Nanobody mutations against a Bacillota carboxymuconolactone decarboxylase-like protein

The target, a carboxymuconolactone decarboxylase-like domain-containing protein from Bacillota (possibly just one domain of it): MVDNCFGDYYTRQGLNYQERELMTFCYLAAQGGVEPQLEGHAEANIQNGNDYLFLIKVISQNLPLIGYPRSLNALRCATEAKAKVEEQ

The starting nanobody, numbered sequentially like the target rather than by an antibody scheme: QVQLQESGGGLVQAGGSLRLSCAASGRTFNILFNGWFRQAPGKEREFVAAIISDGGSTYDADSVKGRFAISRDNAKNTVYLQMNSLKPEDTAVYYCAAVNLDEYSGRYTLTQYWGQGTQVTVSS

Here is the predicted structure of the unmutated complex.
Amino acid sequence: MVDNCFGDYYTRQGLNYQERELMTFCYLAAQGGVEPQLEGHAEANIQNGNDYLFLIKVISQNLPLIGYPRSLNALRCATEAKAKVEEQ
Amino acid sequence: QVQLQESGGGLVQAGGSLRLSCAASGRTFNILFNGWFRQAPGKEREFVAAIISDGGSTYDADSVKGRFAISRDNAKNTVYLQMNSLKPEDTAVYYCAAVNLDEYSGRYTLTQYWGQGTQVTVSS
């Protein structure tokens, strides 16, 4: 019993899928110039628990780190992804 | 729709200061962030500074870091650019921008709005 509890505790150190997808989206936003990939990962986030308005908030918070042009680009990609998800 | 109106430009001697204002009107409750840009004759418009509308965090271009400060008064829906230690190379038309999340008929549209610009001229 105790060993299982500790094992579960220690194996939870890594990021889950939802957290990894969010991190990947933020990395691609900071990179710039990868709009198809950025949009695709925005779709993945929206479909897997990081909804559109949450992504908007995340991107806005990244402004001091990545600047205005990359933030605007990421917002546009997330908005296109939202439209695609809703059409299906 | 969001309308942006800049003011505060003018002629100033090198080393002087100016404060630009950008008043926002219309459907402004979903502005995500604001920015200032400038355009000198014959050059492309360049980024100067930006501010997150709800967090107060800012990002400045290297060319103005330490001399310019963007700020926001949420009660007045107004963004400011405090410009200190002005140099002749700061001469430009300064444009205010806002990135707004518009909603129409249940759909979101991301829109960047621009003001008309205000001239800043720094003489030596």
């Amino acid at each position: 019993m105790v060993d299982n509890c500790f094992g579960d505790y220690y194996t939870r150190q890594g990021l889950n899928y939802q957290e990894r997808e969010l991190m990947t989206f933020c990395y691609l936003a900071a990179q710039g110039g990868v709009e198809p990939q950025l949009e695709g990962h925005a779709e993945a986030n929206i479909q897997n628990g990081n909804d559109y308005l949450f992504l908007i908030k995340v991107i806005s918070q990244n402004l001091p780190l990545i600047g205005y042009p990359r933030s605007l680009n990421a917002l546009r990609c997330a908005t296109e992804a939202k439209a695609k998800v809703e059409e299906q | 729709q969001v309308q942006l109106q800049e003011s505060g430009g003018g002629l100033v001697q090198a080393g002087g200061s100016l404060r630009l204002s950008c008043a926002a009107s219309g459907r402004t409750f979903n502005i995500l962030f604001n920015g200032w840009f400038r355009q000198a004759p014959g050059k492309e418009r360049e980024f100067v500074a930006a501010i997150i509308s709800d967090g107060g965090s800012t990002y400045d271009a290297d060319s103005v870091k330490g001399r310019f400060a963007i700020s926001r008064d949420n009660a007045k829906n107004t963004v400011y650019l405090q410009m200190n230690s002005l140099k002749p190379e700061d001469t430009a038309v300064y444009y205010c921008a806002a990135v707004n999340l518009d909603e129409y008929s249940g759909r979101y549209t991301l829109t960047q709005y621009w003001g008309q610009g205000t001239q800043v001229t720094v003489s030596s």

All structures and binding outcomes here are computer predictions, not measurements.

What does L110F do in the nanobody's CDR3? The original leucine rests against L75 and R76 on a target helix. The result is a predicted loss, so the starting design remains the template, the best design so far on which each mutant is built. The phenylalanine touches target I56 and L75 but not R76, and binder L101 comes away from target Y52. The ring is probably too bulky to sit where leucine does.

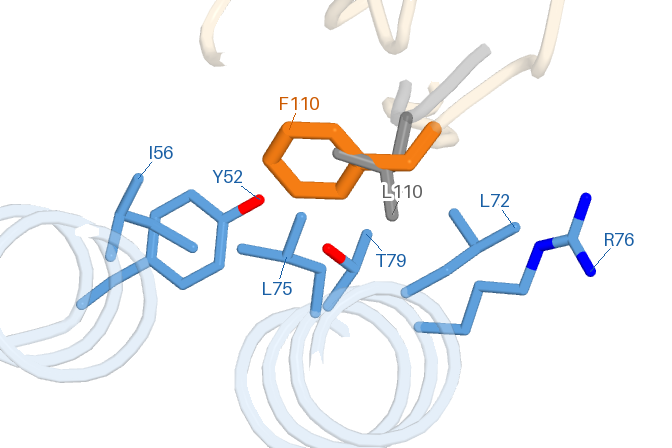
L110F beside target I56, L75 and R76, with the old side chain in gray, the new one in orange and target residues in blue. Each close-up shows one of several predicted models, with close polar atoms joined by dashes; the description keeps to bonds found in a majority of the models.

How does reversing a charge in CDR2, with D54K, affect the design? The aspartate only grazes target Q61. Predicted binding is about the same, and the template is unchanged. Lysine is just as loosely in touch with Q61, although binder L101 now reaches target I56. The side chain at 54 seems too peripheral for its charge to matter much.

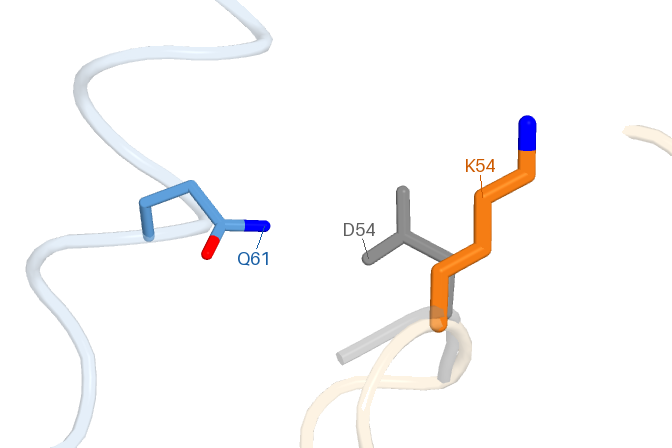
D54K beside target Q61.

What happens when A50G removes a methyl group from CDR2? The alanine sits against target L63. There is no clear predicted change, and alanine stays. Glycine hardly reaches L63, but binder F33 picks up target L72, and the framework residues F37 and F47 meet target P69. These contacts may make up for the missing methyl.

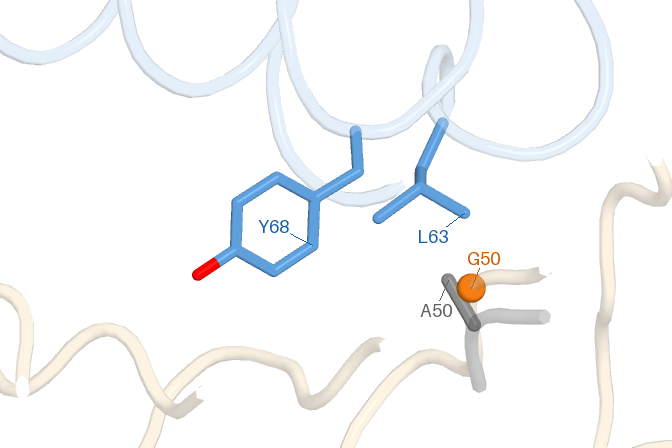
A50G with target L63 and Y68.

What about I52S, also in CDR2? The binder's isoleucine lies across target S60, Q61, L63 and P64. This mutant shows a predicted loss and is set aside. Serine only brushes S60 and L63, while binder F33 gains target S60 and loses Y68. A small polar side chain probably leaves this partly hydrophobic patch poorly covered.

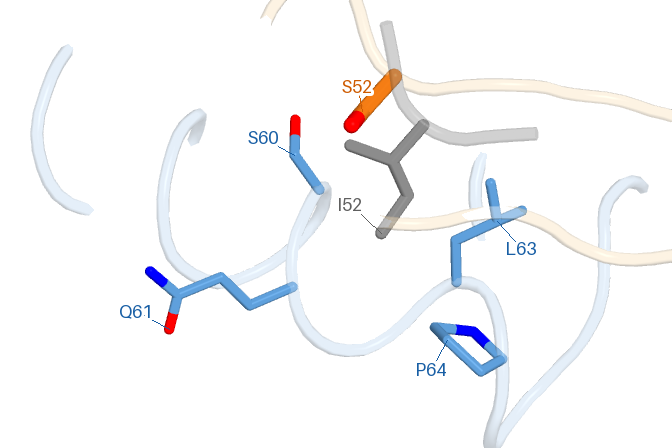
I52S with target S60, Q61, L63 and P64.

How does Y59R fare? This CDR2 tyrosine leans on target P64 and G67, where a helix gives way to a short loop. The mutation brings a predicted gain and becomes part of the template. Arginine still lies against P64 and adds hydrogen bonds to the target backbone at P64 and L65. Carbonyl oxygens at the end of a helix often lack partners, and a long, positively charged hydrogen-bond donor suits them, which likely explains the gain.

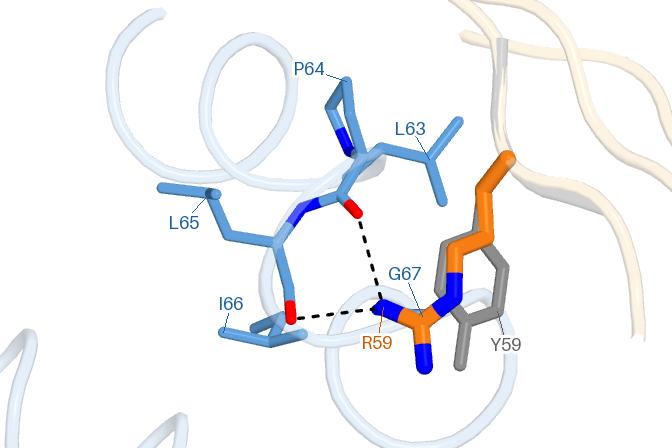
Y59R with target P64, L65 and G67.

What follows from F33L in CDR1? The phenylalanine nestles among target L63, Y68, S71 and L75. A loss is predicted, and the template keeps F33. Leucine holds on to L63 and L75 but gives up Y68 and S71. Nearby, binder A50 gains target Y68 and binder I52 loses target P64. It seems to take the broad aromatic ring to span this surface.

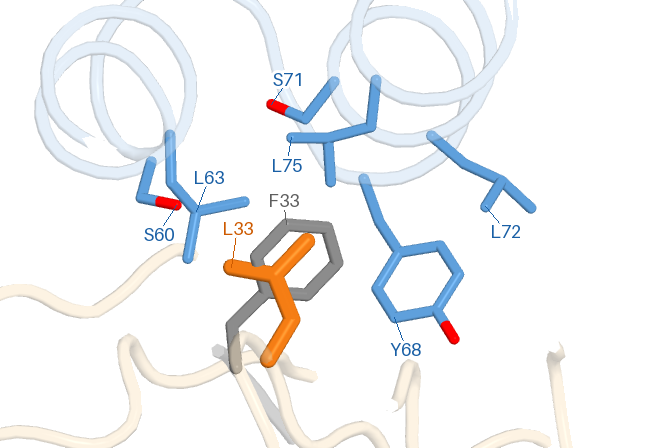
F33L among target L63, Y68, S71 and L75.

What is the effect of Q112M in CDR3? The glutamine lies against target Y68 and forms a hydrogen bond with it. The predicted loss is large, and the mutation is dropped. The mutant cannot be placed reliably on the target, so its contacts are unknown. Methionine is of similar size but lacks the amide, which suggests that the hydrogen bond helps anchor the nanobody.

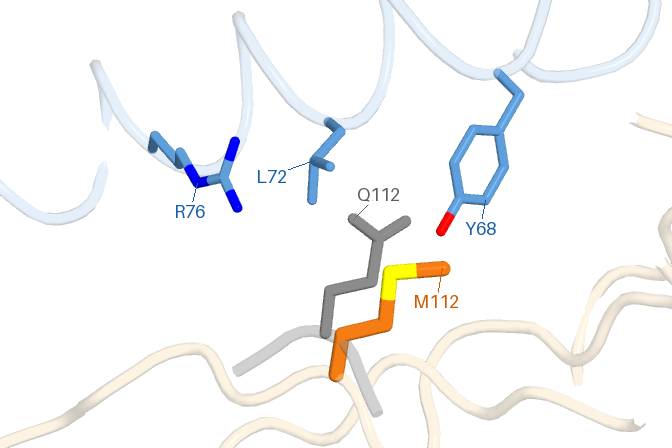
Q112M near target Y68, L72 and R76.

How does the design respond to A50L? The binder's alanine touches only target L63. The outcome is a predicted loss, leaving the template as it is. Leucine reaches target G67 and Y68 as well as L63, but binder F33 loses target S71 and binder V99 loses target Y68. Since glycine is tolerated here, the likely problem is crowding, with the larger side chain disturbing its neighbors' fit.

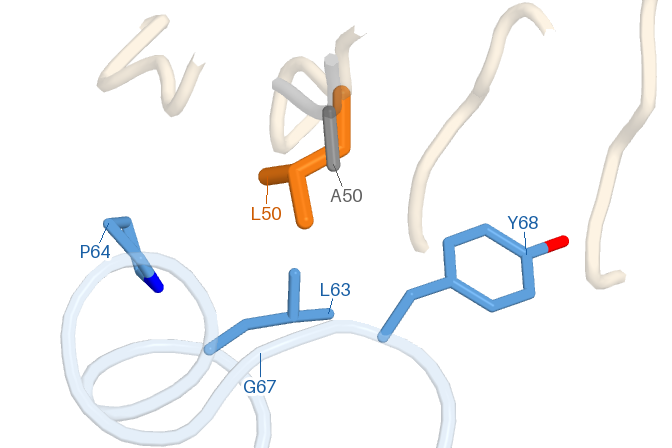
A50L with target L63, G67 and Y68.

What comes of shortening binder position 52 by one carbon, with I52V? Isoleucine there contacts target S60, Q61, L63 and P64. This gives a predicted gain, and V52 joins R59 in the template. Valine itself touches only S60 and L63, but a backbone hydrogen bond appears between binder D54 and target Q61, and binder L101 meets target I56. The shorter side chain may let CDR2 settle closer while still covering the patch.

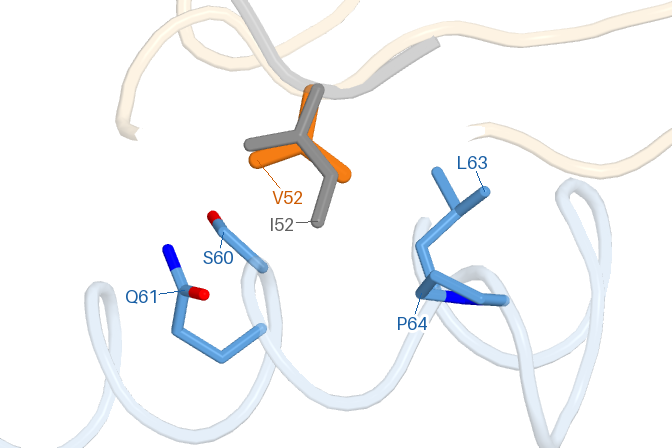
I52V with target S60, Q61, L63 and P64.

And V52L at the same position? The template's valine rests on target S60 and L63. Predicted binding shows a loss, so valine stays. Leucine keeps those contacts and adds Q61, yet the hydrogen bond between binder D54 and target Q61 disappears. Binder L101 also parts from target I56, and binder Y108 from target K82. The longer side chain plausibly props the nanobody away from the surface.

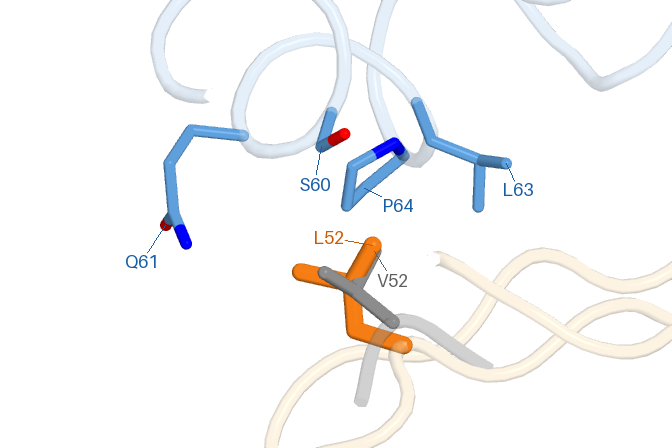
V52L with target S60, Q61, L63 and P64.

What does L110R do in CDR3? The leucine it replaces sits against target L75 and R76. The mutant suffers a large predicted loss and is not carried forward. No dependable binding arrangement emerges, so the reason has to be inferred from the template. Arginine would put a long, positively charged side chain against hydrophobic L75 and next to the like charge of R76.

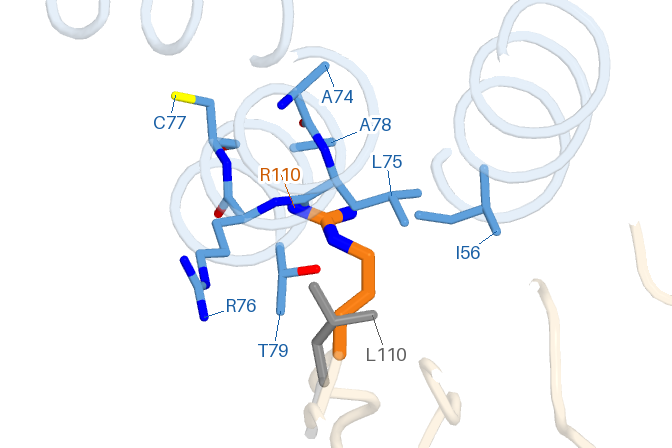
L110R, with the mutant overlaid on the template's pose, near target I56, L75, R76 and T79.

How does an amide at binder position 52, from V52Q, compare? Valine offers target S60 and L63 a small nonpolar surface. Here the prediction is a large loss, and the template stands. Glutamine touches S60 and Q61 but leaves L63. The hydrogen bond from binder D54 to target Q61 is lost, while binder A50 gains target Y68. Glutamine appears both too long and too polar for this spot.

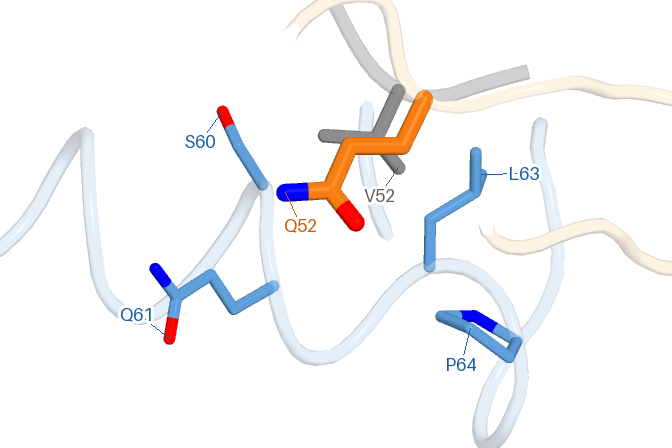
V52Q with target S60, Q61, L63 and P64.

What happens when Y108F takes a hydroxyl off CDR3? The tyrosine lies against the target's Y52, L53 and K82. Predicted binding holds roughly level, and the template retains tyrosine. Phenylalanine touches the same residues, so the ring probably does the work, with little help from the hydroxyl.

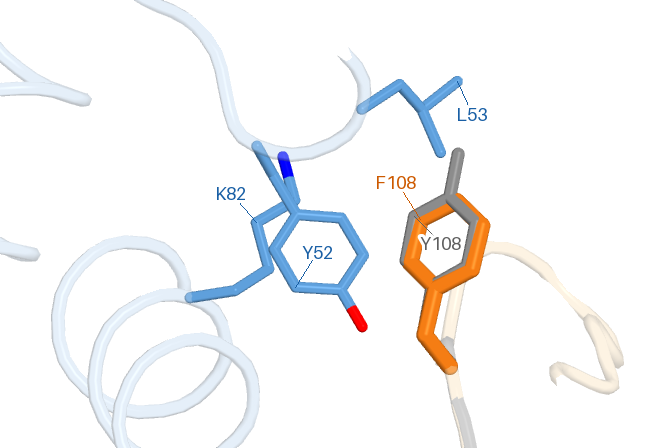
Y108F with target Y52, L53 and K82.

What about V52A in CDR2? The binder's valine contacts target S60 and L63. A large predicted loss results, and valine again stays. Alanine reaches only S60. Binder F33, A50 and R59 pick up target S60, Y68 and L63 respectively, but the hydrogen bonds from binder D54 to target Q61 and from R59 to the target's L65 backbone are gone, as is binder L101's contact with target I56. As with serine, too little side chain seems to remain to support the surrounding interface.

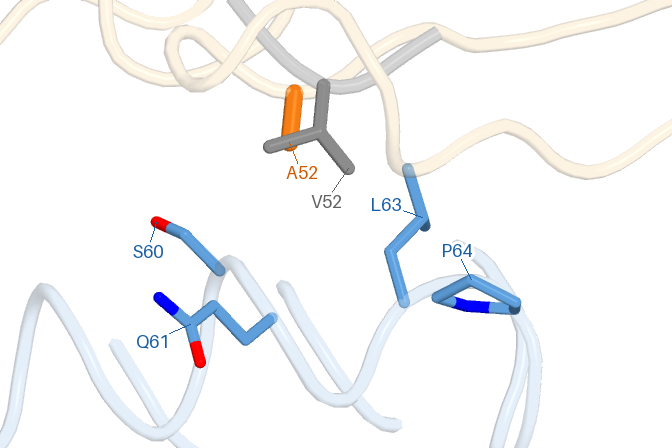
V52A with target S60, Q61, L63 and P64.

How does L110I, a swap between isomers, turn out? Leucine in this CDR3 position touches target L75 and R76. The mutation yields a predicted gain, so the template now carries V52, R59 and I110. Isoleucine touches the same residues, and binder L101 loses target I56, so the contacts do not explain the gain. Branching closer to the backbone may give a better fit or a steadier loop.

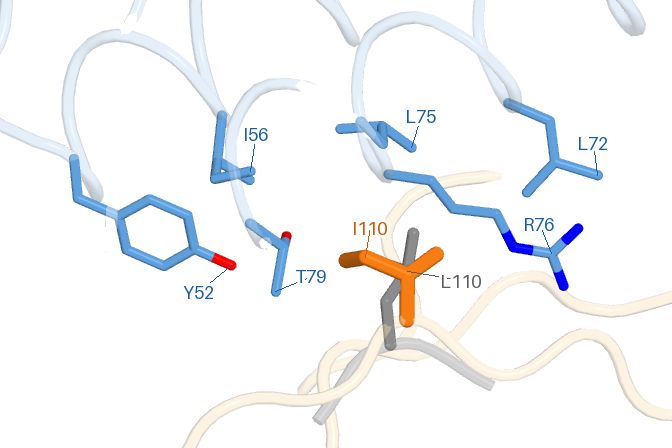
L110I with target I56, L75 and R76.

What does V99Y bring to CDR3? The valine is tucked against target Y68 and L72. It comes out as a large predicted loss and is discarded. Tyrosine keeps both contacts and adds a hydrogen bond to Y68, and binder F33 gains target L72. However, F33 loses target S71, binder I110 loses target R76, and binder Q112 no longer lies snugly against Y68. The ring probably pushes these neighbors out of place, costing more than the new bond returns.

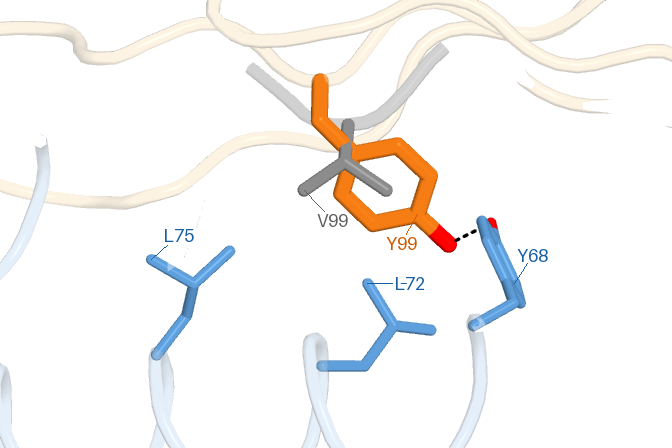
V99Y with target Y68, L72 and L75.

What is the effect of S57M in CDR2? The serine touches target P64. The prediction is essentially unchanged, and serine is retained. Methionine extends to target Q61 while staying on P64, but this position probably lies at the rim, where extra contact adds little.

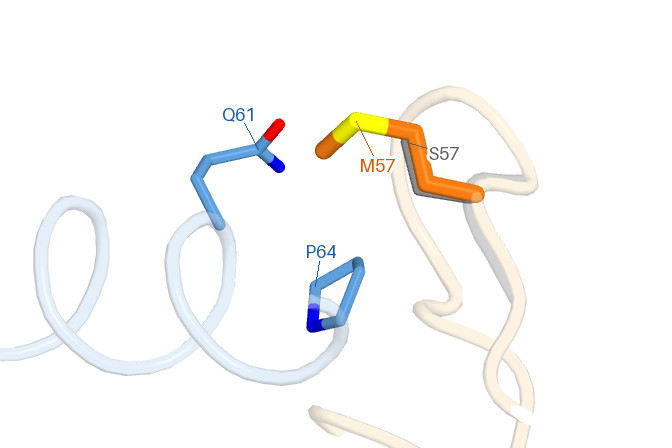
S57M with target Q61 and P64.

The best design overall carries I52V, Y59R and L110I, and shows a large predicted gain over the starting nanobody, with a confidently modelled interface.

Its sequence: QVQLQESGGGLVQAGGSLRLSCAASGRTFNILFNGWFRQAPGKEREFVAAIVSDGGSTRDADSVKGRFAISRDNAKNTVYLQMNSLKPEDTAVYYCAAVNLDEYSGRYTITQYWGQGTQVTVSS

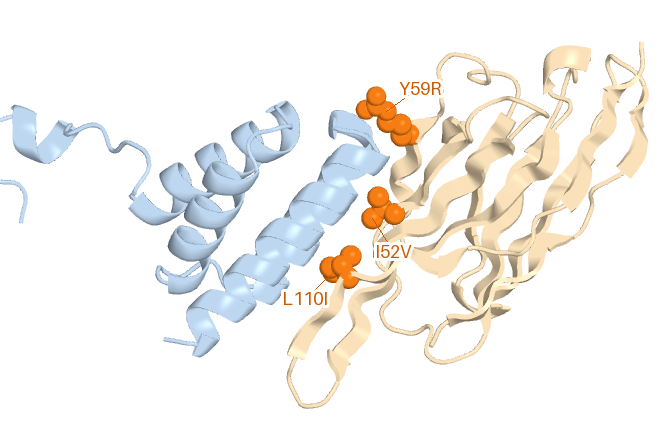
The whole final complex, with the target in pale blue, the nanobody in pale orange and the side chains that differ from the start as orange spheres.

So what does this target want from a binder? The predictions favor closely fitted nonpolar side chains on its helical surface, supported by well-placed hydrogen bonds. Target Y68 is central, surrounded by binder F33, F37, F47, V99 and Q112. Here the favored choices are an aromatic ring at binder position 33, a compact side chain at 99 and the hydrogen-bonding glutamine at 112. Binder L32 covers target I56 and L75, and binder L101 touches target Y52, though neither is varied here.

In CDR2, the predictions favor a small residue at 50, valine at 52 beside target S60, and arginine at 59 to bond with the target backbone at P64 and L65. In CDR3, they favor isoleucine at 110 against target L75 and R76, and accept either tyrosine or phenylalanine at 108. Binder positions 54 and 57 tolerate the changes tried.

The things to avoid, by these predictions, are extra bulk at binder positions 50, 99 and 110, a positive charge at 110, a tiny, long or polar side chain at 52, and removal of the ring at 33 or the amide at 112. A side chain that touches more of the target is not favored when its neighbors lose their hold in exchange.